# A nanobody against a Perkinsus BAG domain

The surface this nanobody covers is formed mainly by two helical stretches of a BAG domain-containing protein from Perkinsus. It is rich in acidic side chains, with basic and hydrophobic ones among them. All structures and binding effects described here come from computation, with no experimental measurement.

Target sequence: MSALSQETCGALEELDRQLADIEAEVRQVEGELDSGCLTPERAQHVLAQVEARLDKLQFRGIDEIETGNLHSGKETAKYARKELVRRAEQLSQKIESIFRHLHAAA

Starting nanobody: QVQLAESGGGLVQAGGSLRLSCAASGRGATVISMGWFRQAPGKERDFVAGIRTGRGRIYYADSVKGRFTITRDNYKNTLYLQMDSLKPEDTAVYYCKGTYVDDVTGEYFDVWGQGTLVTVSS

In silico complex, binder last:
């Protein structure tokens, strides 16, 4: 694997870890809301911070990955990046849904 | 088959302003996000500003925050970057990028424009 391909795969793996952390935080907030351990006001504050991290991951992470210039591992890297895009978008929509629910309950 | 075309680049003196435009054309895909990137000679491409289309969330690089404003005209399908208080460090080729989902296959893909040169003189 070329040095450029290794660097790109390493970046994608790091983004995967960061996205998984954000996904876990959102699940934690959902669980705490469901159990009554987190007030809606506090949840909105936490989710706003999580959303800012997700925006950074999307714009400064995933969107900066270039796969078209790879000689080896190109299709694997393209697939991995597309999956990160999909997961990040799904998570963004989930956060928005939680916000809408919290606002409606208020 | 989405295409992006940038315009509005040019030569401007430090402290001046420019407005970049990025016109999107084509059909069969739905835009998820759009953004501006820039590449100075000998440097890696760097993020400038981005916008999510559905909820309109905006993110700026620290180096341009407060000086640059990204907007999108959904009706005209055009992305703008208003660049004020320009510095020589802002000299770069500016690229428009969009992330789309194919309306038929559901696959995500990126589209890049050709770039427009911005030169900020001392």
């Amino acid at each position: 694997m070329s040095a450029l391909s290794q660097e790109t795969c390493g970046a994608l793996e790091e983004l995967d870890r960061q996205l998984a952390d954000i996904e876990a935080e959102v699940r934690q907030v959902e669980g705490e809301l469901d159990s009554g351990c987190l007030t809606p006001e506090r949840a909105q504050h936490v989710l706003a911070q999580v959303e800012a991290r997700l925006d950074k991951l999307q714009f400064r992470g995933i969107d900066e990955i270039e796969t078209g210039n790879l000689h080896s591992g190109k299709e694997t890297a393209k697939y991995a990046r597309k999956e990160l895009v999909r997961r990040a978008e799904q998570l963004s929509q989930k956060i928005e849904s939680i916000f809408r629910h919290l606002h409606a309950a208020a | 088959q989405v295409q992006l075309a940038e315009s509005g680049g040019g030569l401007v003196q430090a402290g001046g302003s420019l407005r970049l435009s990025c016109a999107a054309s084509g059909r069969g895909a739905t835009v998820i996000s759009m953004g501006w990137f820039r590449q100075a000679p000998g440097k890696e491409r760097d993020f400038v500003a981005g916008i999510r289309t559905g909820r309109g969330r905006i993110y700026y690089a620290d180096s341009v925050k407060g000086r640059f404003t990204i907007t999108r005209d959904n009706y005209k399908n055009t992305l703008y970057l208003q660049m004020d208080s320009l510095k020589p460090e802002d000299t770069a080729v500016y690229y428009c990028k969009g992330t789309y989902v194919d309306d038929v296959t559901g696959e995500y893909f990126d589209v890049w424009g050709q770039g427009t040169l911005v030169t900020v003189s001392s």

Residues are numbered sequentially along each chain, not by an antibody scheme. Each round makes one replacement in the parent sequence, the best design up to that point. The binder's three loops are called CDR1, CDR2 and CDR3.

## CDR1 and CDR2 against the helices

In round 1, I32T in the binder is predicted to strengthen binding greatly. Ile32 of CDR1 only rests against target Glu89, whereas threonine hydrogen-bonds to it. Binder Ser33 also gains a hydrogen bond to Glu89, and binder Thr99 comes into contact with it. A small hydroxyl-bearing residue probably suits this carboxylate better than a hydrocarbon does. Thr32 enters the parent sequence.

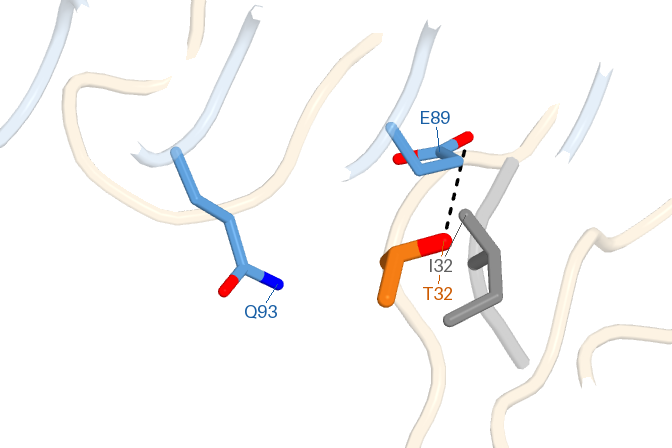
I32T near target Glu89 and Gln93, with the old side chain in gray, the new one in orange and target residues in blue. In every panel, a dashed line is a polar contact in that particular model; some don't hold up in repeat predictions, and the text doesn't count them.

The I51V variant of round 2, set against the parent sequence, is predicted to be a roughly equivalent binder. Either side chain at this CDR2 position only grazes target Phe59, so removing a carbon probably matters little. Binder Tyr108 picks up a contact with target Gln90, without evident benefit. Ile51 stays.

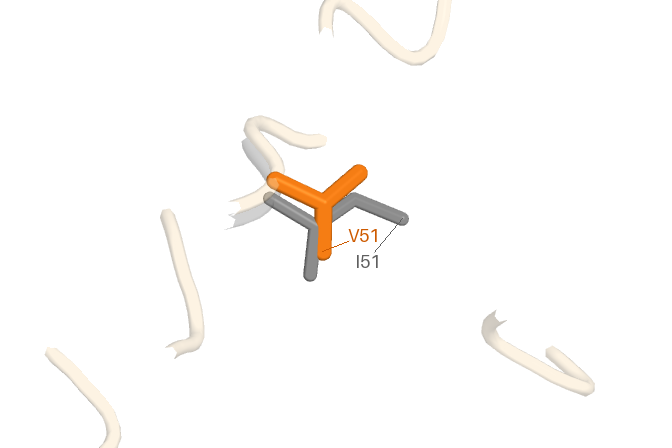
I51V, with no target residue close enough to be drawn.

For R52A in round 3, predicted affinity declines steeply. Arg52 of CDR2 forms salt bridges with target Asp55 and Glu89 and hydrogen-bonds to Gln58, linking the two helical stretches. Alanine merely brushes Asp55 and Phe59. Binder Ser33 also loses its bond to Glu89, and binder Arg55 its salt bridge to Glu96, suggesting that Arg52 helps position its neighbours.

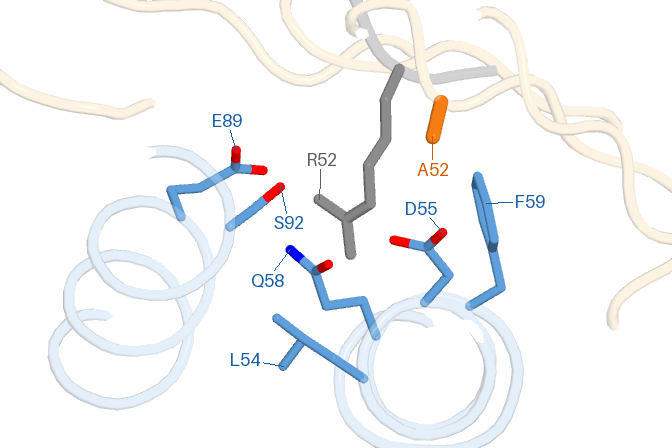
R52A, with target Asp55, Gln58, Phe59 and Glu89.

With T32N in round 4, modelled binding deteriorates. Asparagine still hydrogen-bonds to target Glu89, but binder Ser33 no longer does, and a new contact between binder Lys97 and target Asp63 does not compensate. Polarity alone seems insufficient here, and threonine's compact shape may fit better. Thr32 stays.

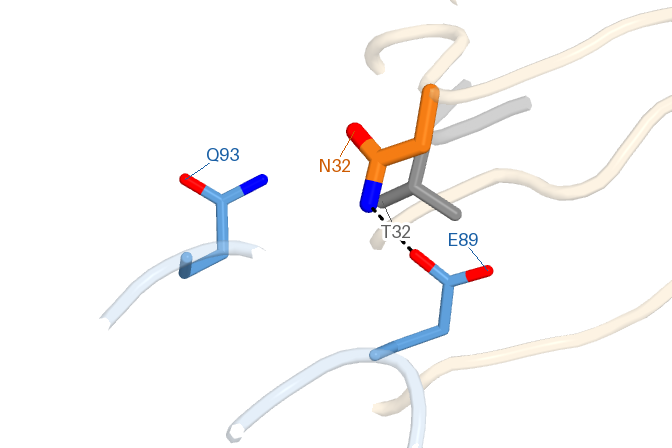
T32N, with target Glu89 and Gln93.

In round 5, R55M is predicted to weaken binding. Arg55 of CDR2 forms salt bridges with target Glu51 and Glu96, makes a backbone hydrogen bond with Glu96, and lies against Glu96 and Phe99. Methionine keeps only the simple contact with Glu96. It is long and flexible, but has no charge to offer the carboxylates.

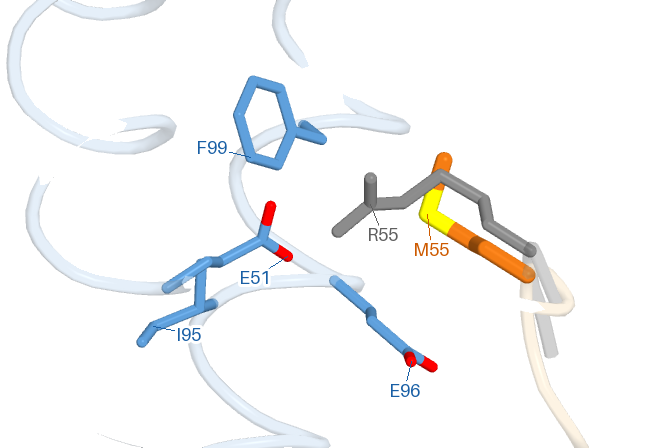
R55M, with target Glu51, Ile95, Glu96 and Phe99.

## CDR3 and CDR2 along the charged face

The K97T variant of round 6 is expected to be a much weaker binder than the parent sequence. Lys97 of CDR3 pairs with target Asp63, although it also sits near the like-charged Arg81. With threonine, the binder cannot be placed reliably, so its contacts are unknown. A short, neutral side chain presumably cannot replace the salt bridge.

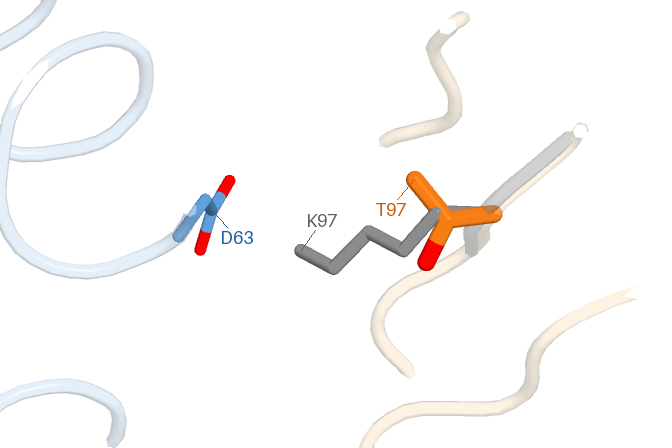
K97T laid onto the earlier design's pose, with target Asp63.

For R52M in round 7, computed affinity falls far below that of the parent sequence. No trustworthy complex emerges. Methionine restores much of the length that alanine lacks, but cannot form salt bridges with target Asp55 and Glu89, so filling the space is apparently not enough.

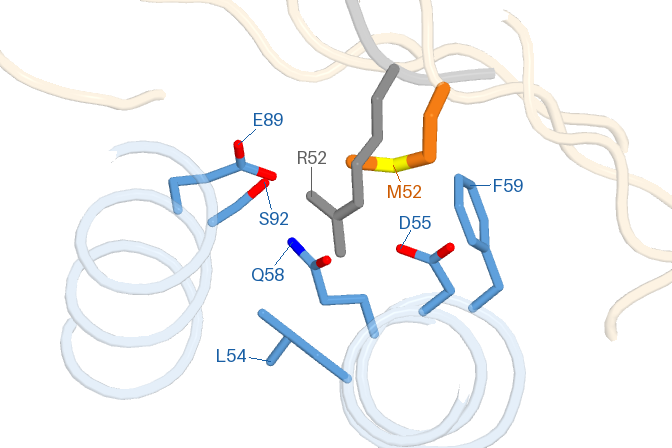
R52M, with target Asp55, Gln58, Phe59 and Glu89.

With T99D in round 8, predicted binding deteriorates sharply. Thr99 of CDR3 touches target Glu89. Aspartate keeps that contact but brings a negative charge close to both Glu89 and Asp63, and repulsion is the likely cost. Binder Ser33 also loses contact with target Phe59, and binder Glu107 loses its salt bridge to target Lys82.

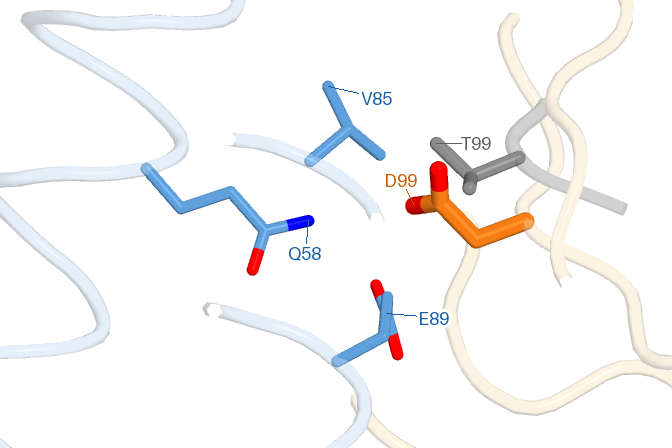
T99D, with target Gln58, Val85 and Glu89.

In round 9, I51M is predicted to leave binding about as it is. Methionine, like isoleucine and valine, hardly reaches target Phe59. The position seems too marginal for these hydrophobic exchanges to matter, and the parent sequence keeps Ile51.

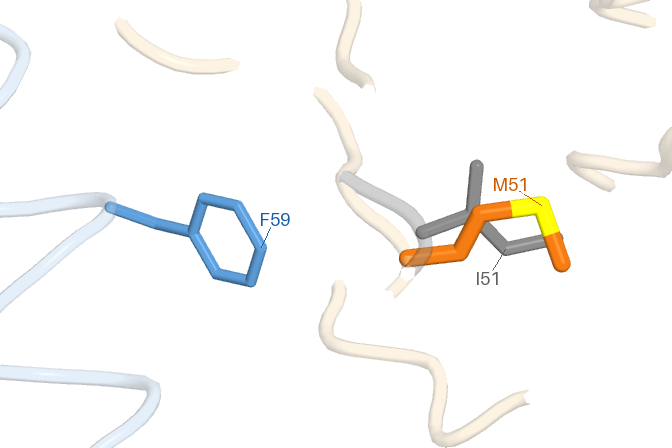
I51M, with target Phe59.

The R55L variant of round 10 is modelled as a far weaker binder than the parent sequence. Leucine touches target Glu96 but gives up arginine's salt bridges and its contact with Phe99. Binder Ser33 loses its bond to Glu89, while binder Tyr108 gains a contact with Val85. Again, a hydrophobic side chain seems a poor partner for this acidic site.

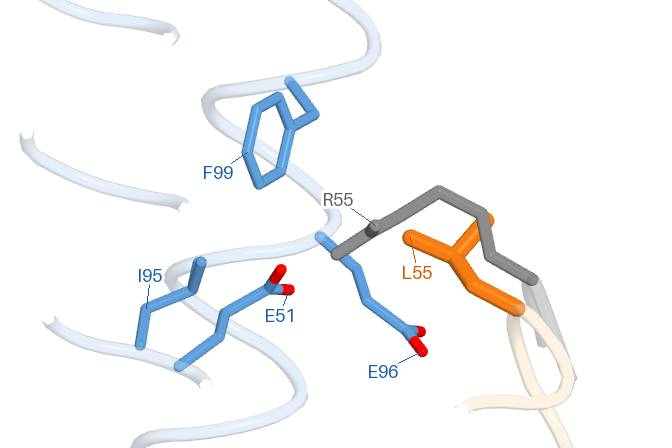
R55L, with target Glu51, Ile95, Glu96 and Phe99.

For K97A in round 11, predicted affinity drops steeply. As with threonine, there is no dependable placement of the binder. Both replacements remove the charge and reach that let lysine pair with target Asp63, which points to that pair as an anchor.

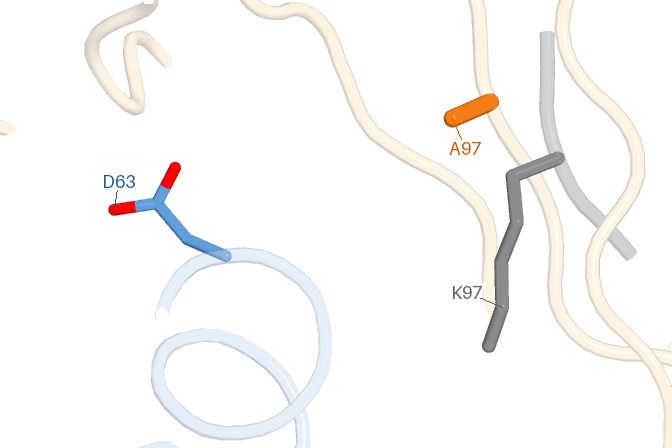
K97A, with target Asp63.

With R55K in round 12, computed binding deteriorates greatly. Lysine keeps the positive charge, yet only touches target Glu96 and forms no salt bridge to it or to Glu51. Binder Ser33 loses its bond to Glu89, and binder Glu107 its close packing with Lys82. Arginine's longer reach and broad guanidinium group probably matter as well as its charge. The contacts do not clearly explain why methionine costs less than lysine or leucine.

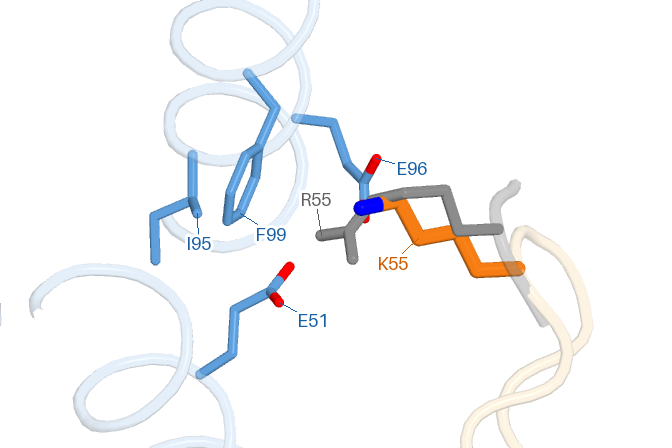
R55K, with target Glu51, Ile95, Glu96 and Phe99.

## Side chains around target Phe59 and Glu89

In round 13, Y59I is predicted to leave binding essentially unchanged. Binder Tyr59, in CDR2, lies across target Asp55, Lys56, Phe59 and Arg60. Isoleucine keeps Asp55 and Phe59, which suggests that the other contacts add little in this parent sequence. Tyr59 is retained.

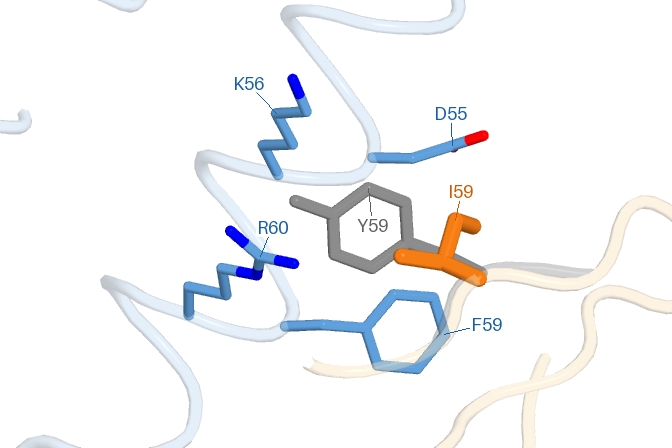
Y59I, with target Asp55, Lys56, Phe59 and Arg60.

The R52Y variant of round 14 is predicted to be a much weaker binder than the parent sequence. Its position on the target cannot be modelled with confidence. Tyrosine can donate a hydrogen bond but, like alanine and methionine, lacks the positive charge that presumably holds target Asp55 and Glu89.

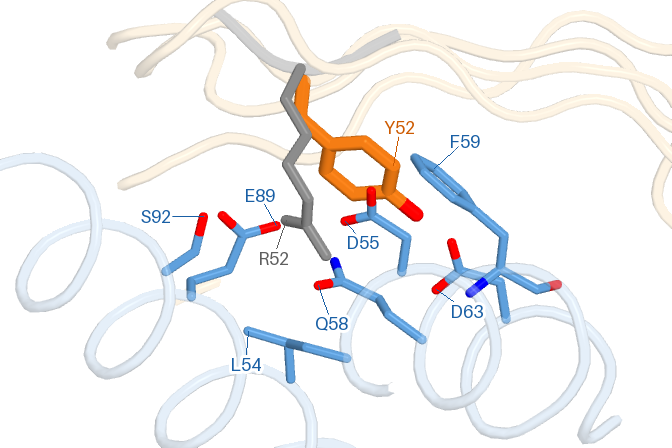
R52Y laid onto the earlier design's pose, with target Asp55, Gln58, Phe59, Asp63 and Glu89.

For T99Y in round 15, modelled affinity declines heavily. Where threonine touches only target Glu89, tyrosine also meets Phe59, Asp63 and Val85, and hydrogen-bonds to Asp63. These added contacts do not explain the loss. A rigid, uncharged ring may be awkward to accommodate between the carboxylates.

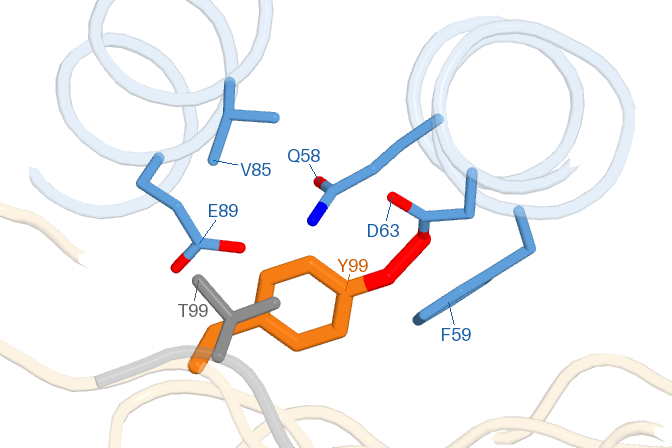
T99Y, with target Gln58, Phe59, Asp63, Val85 and Glu89.

With Y108W in round 16, predicted binding improves. Tyr108 of CDR3 lies against target Arg86 and Glu89, and the larger indole extends to Gln93 as well, probably covering the helix more fully. Binder Tyr59 gains a hydrogen bond to target Asp55. The gain comes even though binder Ser33 and Arg52 lose their hydrogen bonds to Glu89 and Gln58, respectively, and binder Arg55 loses its packing against Glu96. Trp108 joins Thr32 in the parent sequence.

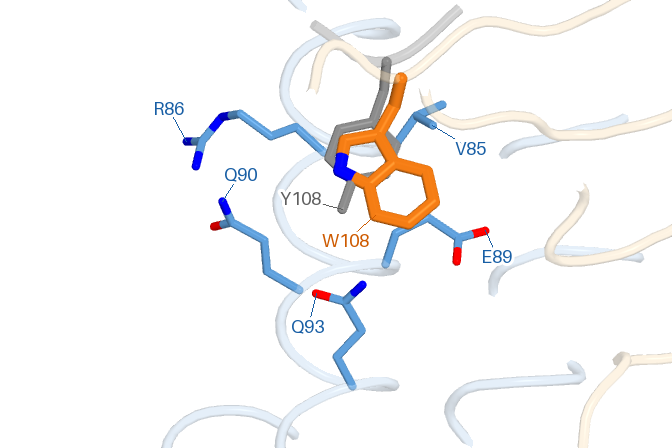
Y108W, with target Val85, Arg86, Glu89, Gln90 and Gln93.

In round 17, Y59V is predicted to weaken binding. Valine still touches target Asp55 and Phe59, but loses Lys56 and tyrosine's newly formed hydrogen bond to Asp55. Binder Arg52 regains its bond to Gln58 and binder Arg55 its packing against Glu96, without making up the difference. Isoleucine was tested in an earlier parent sequence, so valine's poorer showing could reflect either its smaller size or the lost hydrogen bond.

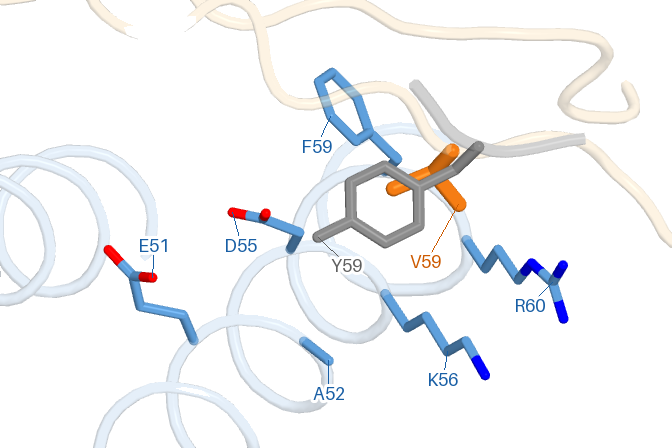
Y59V, with target Asp55, Lys56, Phe59 and Arg60.

## CDR3 near target Asp63 and Arg81

The T99R variant of round 18 is predicted to be a stronger binder than the parent sequence. Arginine keeps threonine's contact with target Glu89, forms salt bridges with Asp63 and Glu89, hydrogen-bonds to Gln58 and lies against Val85. Binder Tyr59 also gains a contact with target Ala52. The attraction apparently outweighs the nearness of target Arg81. Unlike aspartate or tyrosine, arginine brings a complementary charge on a flexible stem. Arg99 is carried forward.

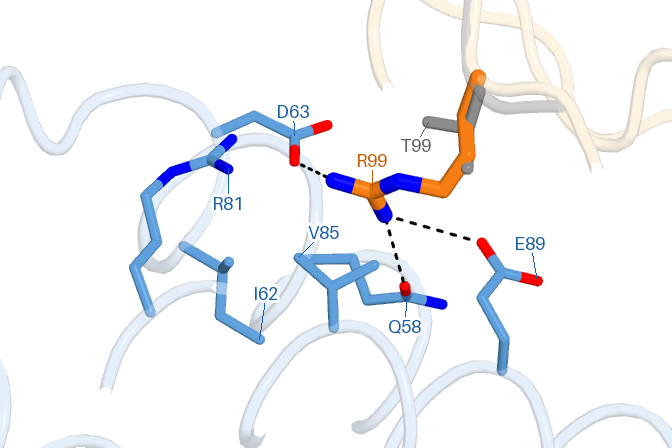
T99R, with target Gln58, Asp63, Arg81, Val85 and Glu89.

For D110N in round 19, predicted affinity falls sharply. Asp110 of CDR3 forms a salt bridge with target Arg81 while sitting near the like-charged Asp63. Asparagine is similar in shape but neutral, and gives no reliable model of the complex. The salt bridge is probably worth more than relief from the repulsion.

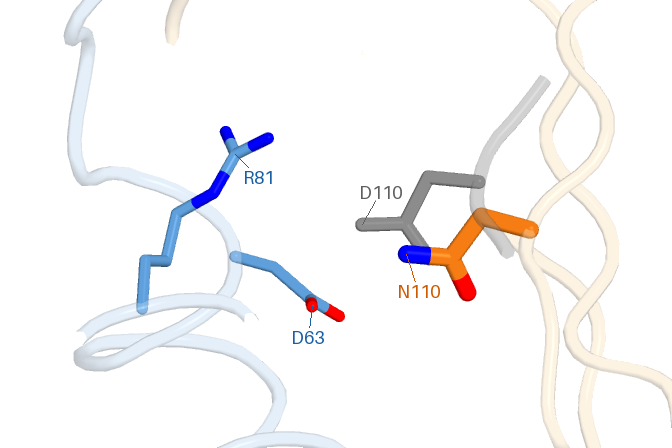
D110N, with target Asp63 and Arg81.

## The assembled interface

The best design carries I32T, Y108W and T99R. It is predicted to bind far better than the starting nanobody, and its interface is modelled with confidence.

Final sequence: QVQLAESGGGLVQAGGSLRLSCAASGRGATVTSMGWFRQAPGKERDFVAGIRTGRGRIYYADSVKGRFTITRDNYKNTLYLQMDSLKPEDTAVYYCKGRYVDDVTGEWFDVWGQGTLVTVSS

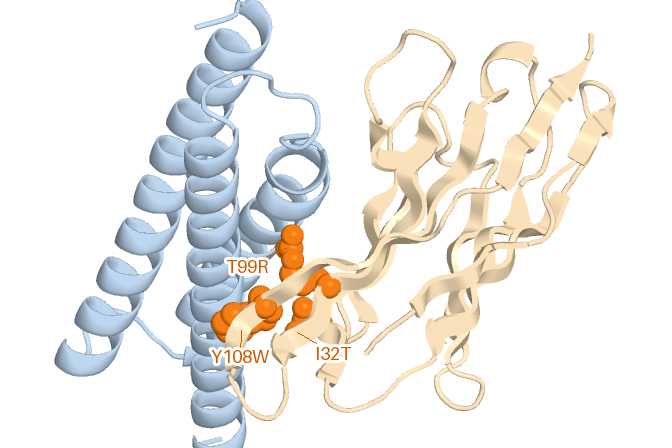
The final complex, with the target in pale blue, the binder in pale orange and the side chains that differ from the start as orange spheres.

The predictions favor positive charges that reach the target's carboxylates. On the binder, these are Arg52 for Asp55 and Glu89, Arg55 for Glu51 and Glu96, Lys97 for Asp63, and Arg99 for Asp63 and Glu89. They also favor a negative charge at binder position 110, opposite target Arg81.

Around this charged core, the models prefer a small hydroxyl-bearing threonine at binder position 32 and a broad tryptophan at 108. Position 59 accepts tyrosine or, in the background tested, isoleucine, while 51 tolerates the hydrophobic alternatives tried. Binder Arg57 and the framework residues Phe37, Arg45 and Phe47 also contact the target, but their contributions are untested.

The predictions argue against neutral replacements at binder positions 52, 55, 97 and 110, lysine at 55, asparagine or isoleucine at 32, valine at 59, and aspartate or tyrosine at 99. On this surface, they favor matching charge and reach over simply adding contacts.